Researcher: The target is a glyoxalase family protein from Cereibacter: MIDQCSLHVTDLERSRCFYDAALGRLGIPTGRAARSGVHWVGDGVEAFSINEIRSGRNARQVREAHLAFVARSRPAVDAFHAAALRAGGRNDREPGLRPEYHPNYYAALVLDPDGHRIEAVCHTPD

The starting antibody Fv, with heavy (HC) and light (LC) chains each numbered sequentially, is: VH: EVQLQESGPGLVKPGGSLSLSCAASGFTFRNAWMSWVRQTPERGLEWVAYIPYDPDLSYAPSTVKGRFTVSRDNAKNTLYLQMNSLTSEDTAVYYCAARRIYQSLPFAYWGQGTLVTVSS VL: DIQMTQSPASLSASVGDRVTITCRASENIRNNVAWYQQKPGKSPKLLVYNANTLQEGVPSRFSGSGSGTDFSLTISSLQPEDFATYYCQHYYKMPWTFGSGTKLEIK

Modeller: Nothing here has been made or tested, so all structures and binding effects are predictions.

Researcher: HC R30 has no steady target contact, while LC N32 hydrogen-bonds to target N91. How would R to L at HC position 30, with N to Y at LC position 32, change engagement?

Modeller: Predicted engagement weakens sharply, and the mutant has no reliable pose. Tyrosine may be too bulky to replace that hydrogen bond, but either substitution could be responsible.

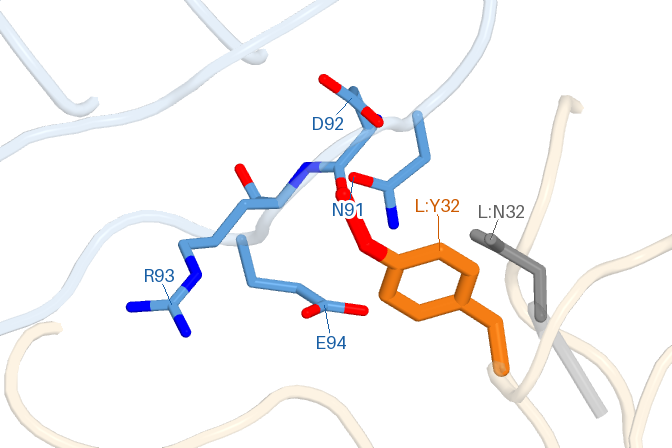
LC N to Y at position 32 near target N91 and D92, with the old side chain gray, the new orange and target residues blue. Only one of the repeated predictions is pictured each time, with dashes for its possible hydrogen bonds; the text counts only contacts that most of the models share.

Researcher: LC K93 lies against target R90, and LC M94 against target L85. With K to S at position 93 and M to L at position 94, is binding more or less avid?

Modeller: More avid, by prediction, so this becomes the current lead. LC S93 only grazes target G89 and R90, while LC L94 meets both L85 and R86. Removing a positive charge beside arginine may help, as may leucine's fit.

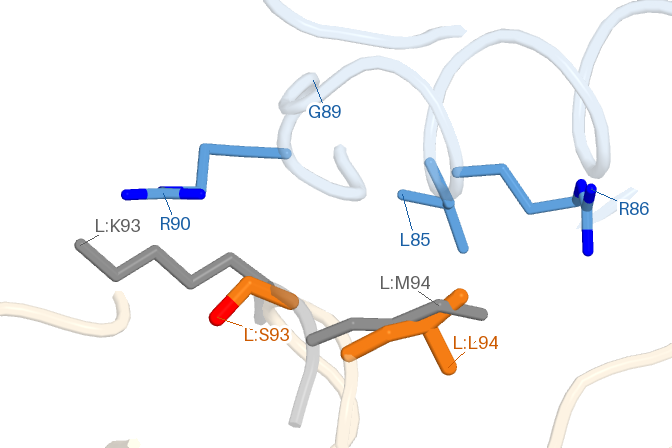
LC K to S at position 93 and M to L at position 94, with target L85, R86, G89 and R90.

Researcher: HC P52 rests on target A82, and HC S58 makes a backbone hydrogen bond with target R86. Would P to L at position 52 and S to N at position 58 strengthen the grip?

Modeller: Yes, modelled binding strengthens, and both carry forward. HC L52 spans target D78 and A82, and HC N58 keeps the bond. HC Y102 gains contacts with target L97 and D126, while other packing shifts. Leucine may cover the helix better, though neither substitution is isolated.

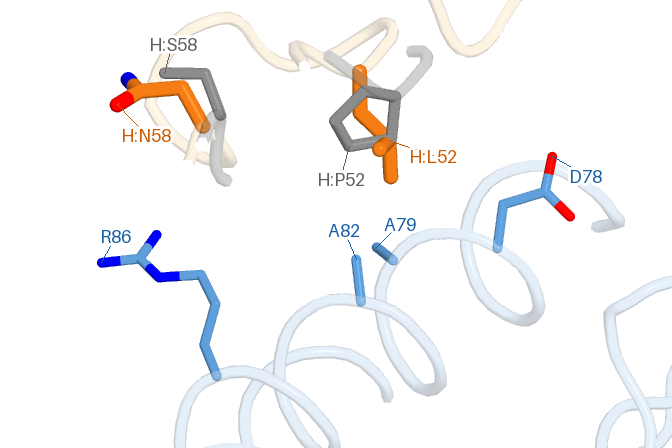
HC P to L at position 52 and S to N at position 58, with target D78, A82 and R86.

Researcher: LC S93 skims target G89 and R90, and LC L94 contacts L85 and R86. What do S to K at position 93 and L to M at position 94 do to engagement?

Modeller: They weaken it greatly in the prediction, leaving no dependable pose. The earlier LC pair apparently still matters alongside the new HC residues.

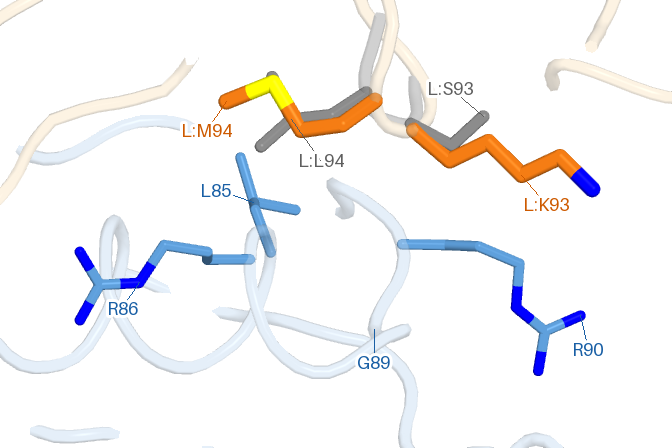
LC S to K at position 93 and L to M at position 94, with target L85, R86 and R90.

Researcher: HC Y59 just brushes target R86. Is Y to M there, with L to M at LC position 94 beside target L85 and R86, more or less avid than the current lead?

Modeller: Less avid, as computed. HC M59 settles against R86, but LC M94 retains only L85. HC R99 and Y102 lose hydrogen bonds to the backbone of target P95 and L97, suggesting a shifted fit.

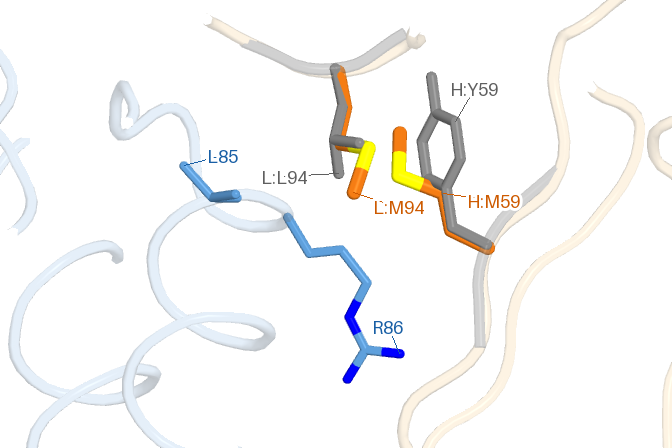
HC Y to M at position 59 and LC L to M at position 94, with target L85 and R86.

Researcher: HC Y50 lightly touches target A82 and R86. Would Y to F there tighten the grip, together with L to R at LC position 94, which contacts target L85 and R86?

Modeller: No, the predicted grip is far weaker, with no trustworthy pose. Arginine probably suits neither hydrophobic L85 nor positive R86, although losing the tyrosine hydroxyl could contribute.

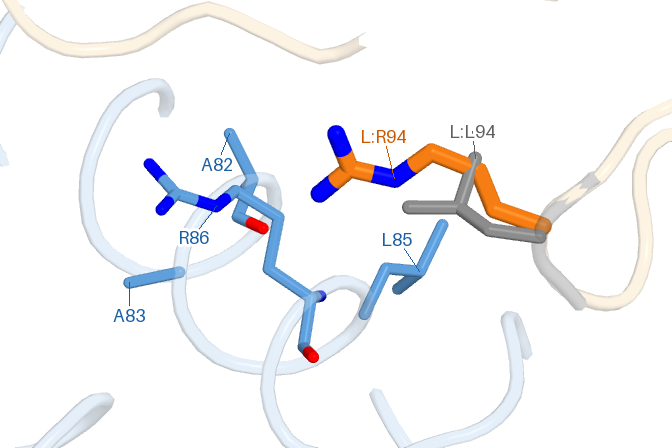
LC L to R at position 94, overlaid on the earlier design's pose, with target L85 and R86.

Researcher: How would Y to K alone at HC position 59, at the edge of target R86, affect engagement?

Modeller: Computed engagement falls steeply, and no convincing pose emerges. Lysine may repel R86, which would fit the mutant with neutral methionine keeping a pose.

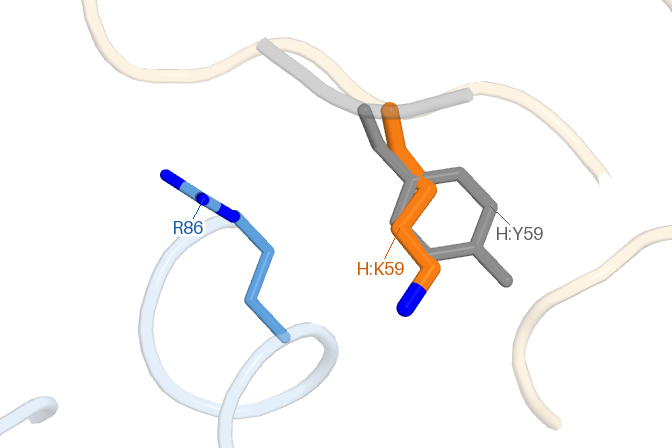
HC Y to K at position 59, with target R86.

Researcher: LC Y91 leans on target E94. Does Y to R at position 91 bind more or less avidly?

Modeller: More avidly, the prediction says, making this the current lead. LC R91 forms a salt bridge with E94, and HC W33 and R99 gain packing against target P95, though some contacts elsewhere go. Pairing opposite charges is the likely benefit.

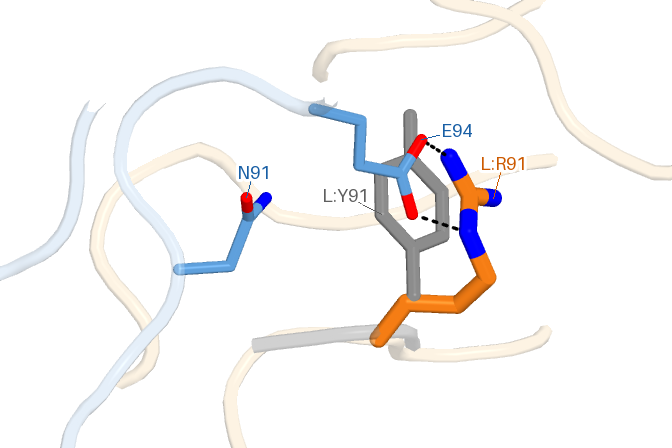
LC Y to R at position 91, with target N91 and E94.

Researcher: LC V33 and N52 make no lasting target contact. Would V to L at position 33 and N to K at position 52 strengthen the hold?

Modeller: No, expected binding stays roughly where it is. Neither new side chain engages the target, which probably explains it.

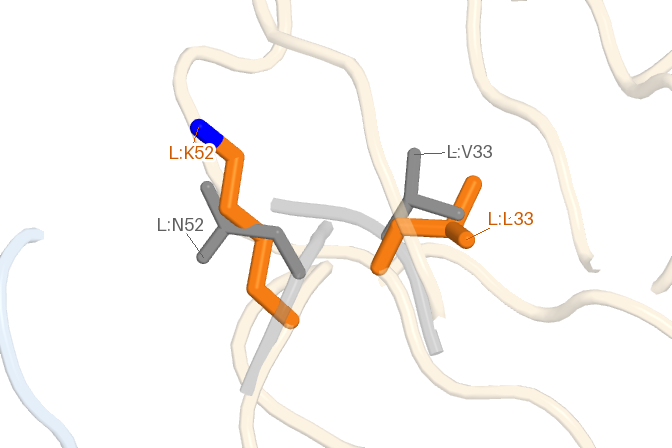
LC V to L at position 33 and N to K at position 52, with no target residue close enough to draw.

Researcher: HC I101 has no steady contact in the current lead. How does I to W there, with N to K at LC position 52, alter engagement?

Modeller: Predicted engagement is essentially unchanged. HC W101 only grazes target D78 and D126, seemingly too lightly to matter, and LC K52 stays clear.

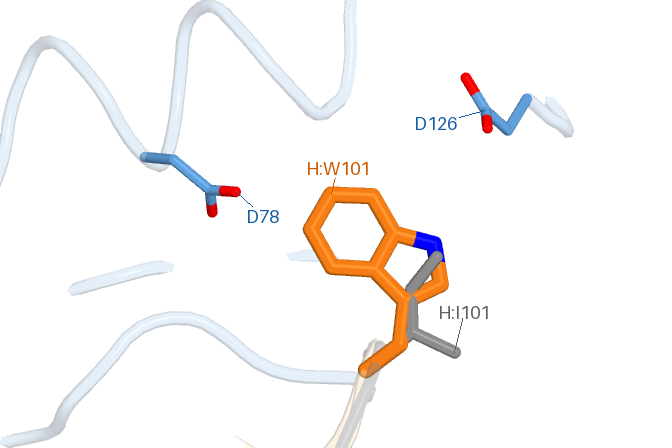
HC I to W at position 101, with target D78 and D126.

Researcher: HC P106 brushes target E94, LC R91's salt-bridge partner. Is P to L at HC position 106, with R to T at LC position 91, more or less avid?

Modeller: Less avid, as modelled. LC T91 hardly reaches target N91 and E94, HC L106 makes no steady contact, and HC Y102 loses target L97. The missing salt bridge is a plausible cause, but replacing proline could also reshape the loop.

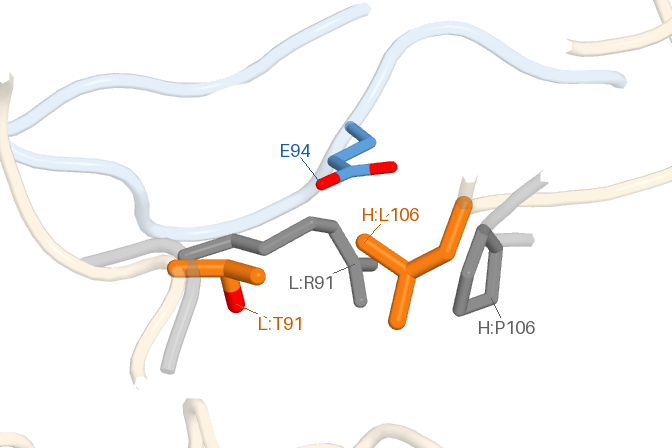
LC R to T at position 91 and HC P to L at position 106, with target E94.

Researcher: HC D54 forms a salt bridge with target R25. HC Y102 packs against target R74, L97, Y106 and D126, hydrogen-bonding to L97 and D126. Would D to S at position 54 and Y to R at position 102 improve the grip?

Modeller: No, the computed grip weakens. HC S54 scarcely touches R25, which pairs with HC D56 instead. HC R102 bridges to D126 but sits near positive R74. The new salt bridges apparently cannot offset the lost contacts.

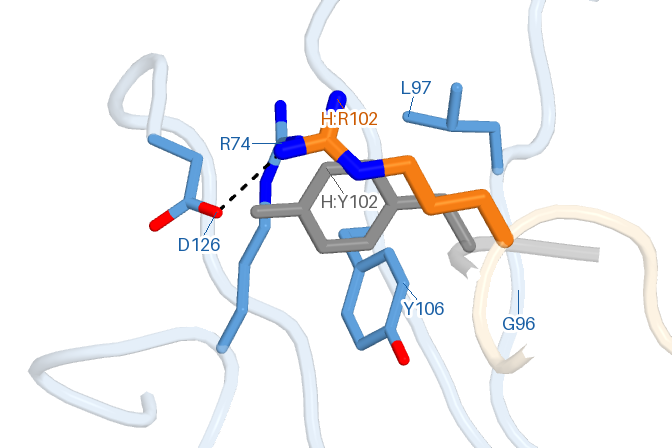
HC Y to R at position 102, with target R74, L97, Y106 and D126.

Researcher: How would I to W alone at HC position 101, which lacks a steady contact, change engagement?

Modeller: It leaves predicted engagement about level. Tryptophan finds no lasting partner, so extra bulk seems to add little.

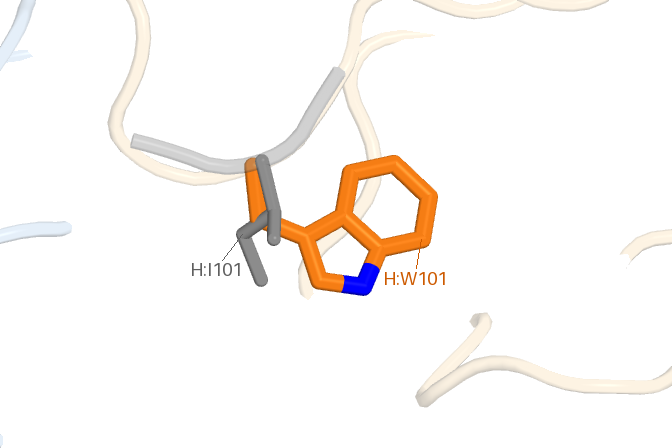
HC I to W at position 101, with no target residue near enough to show.

Researcher: LC N31 has no stable target contact. Is N to D at position 31 more or less avid than the current lead?

Modeller: About equally avid in the prediction, so it is not kept. LC D31 gains a salt bridge with target R93, and the contacts don't explain why that brings no benefit.

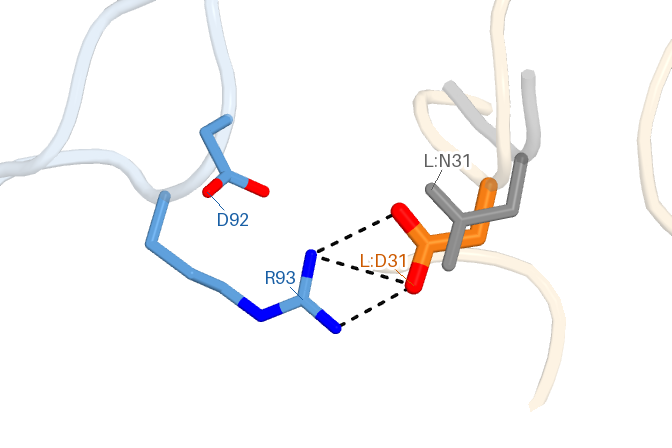
LC N to D at position 31, with target D92 and R93.

Researcher: Would L to Y at LC position 94, against target L85 and R86, strengthen the grip?

Modeller: No, modelled binding is much weaker. Tyrosine touches both residues, but HC N58 loses its backbone hydrogen bond with R86. The larger ring may crowd the site.

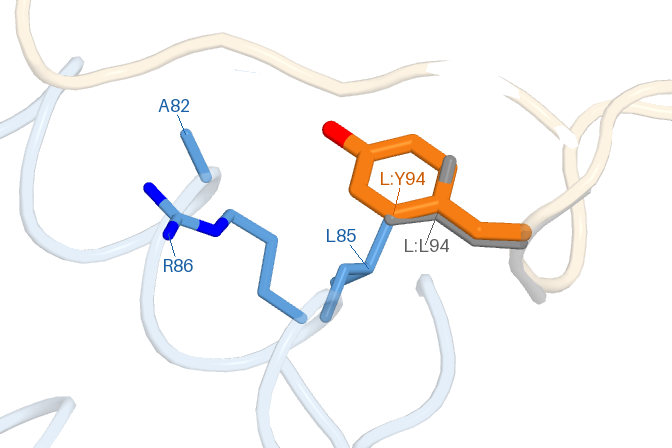
LC L to Y at position 94, with target A82, L85 and R86.

Researcher: And how would L to I at that same position change engagement?

Modeller: Predicted engagement weakens. LC I94 still meets target L85 and R86, but HC W33, R99 and Y102 each lose some packing, despite gains elsewhere. Branching nearer the backbone may subtly shift the fit.

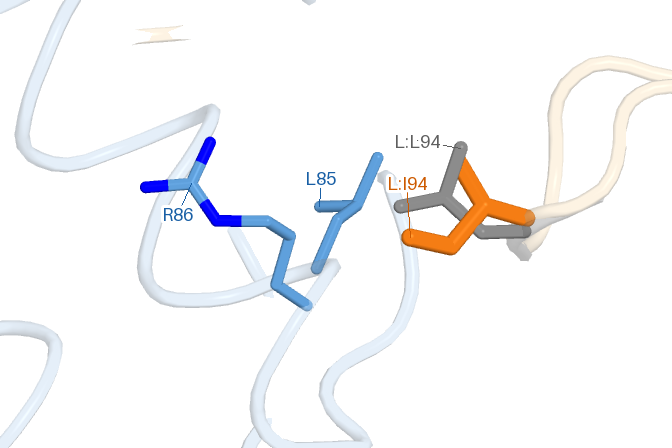
LC L to I at position 94, with target L85 and R86.

Researcher: Which design ranks best overall?

Modeller: The current lead, carrying HC L52 and N58 with LC R91, S93 and L94. Its interface is confidently modelled, and its predicted binding is far better than the start's: VH: EVQLQESGPGLVKPGGSLSLSCAASGFTFRNAWMSWVRQTPERGLEWVAYILYDPDLNYAPSTVKGRFTVSRDNAKNTLYLQMNSLTSEDTAVYYCAARRIYQSLPFAYWGQGTLVTVSS VL: DIQMTQSPASLSASVGDRVTITCRASENIRNNVAWYQQKPGKSPKLLVYNANTLQEGVPSRFSGSGSGTDFSLTISSLQPEDFATYYCQHRYSLPWTFGSGTKLEIK

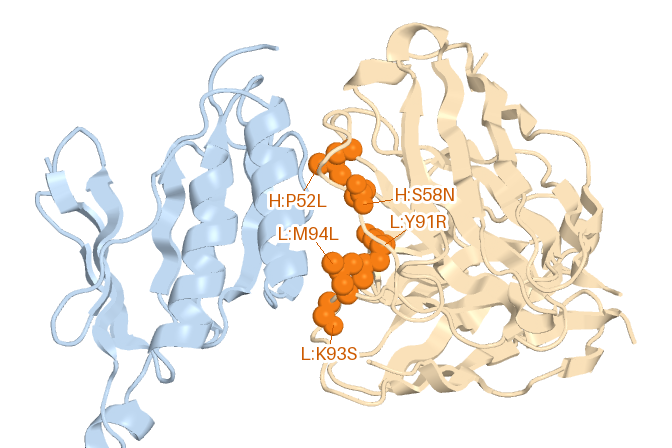
The whole final complex, with the target pale blue, the binder pale orange and side chains differing from the start as orange spheres.

Researcher: What does this target want from a binder?

Modeller: The predictions favor leucine at LC position 94 against target L85 and R86, and arginine at LC position 91 facing target E94. They favor HC L52 over target D78 and A82 alongside HC N58, and small, neutral LC S93, though each of these three is only seen changing with a partner.

The modelled interface also rests on aromatic HC Y102 by target L97 and Y106, acidic HC D54 at target R25, and hydrogen bonds from HC R99 and S104 to the target backbone around P95. HC W33 covers target D78 and P95, LC R30 pairs with target D92, and LC N32 and Y92 hydrogen-bond to target N91.

The predictions disfavor positive charge near target R86, and tyrosine or even isoleucine at LC position 94. Extra bulk at HC position 101 or an added salt bridge at LC position 31 brings no expected gain.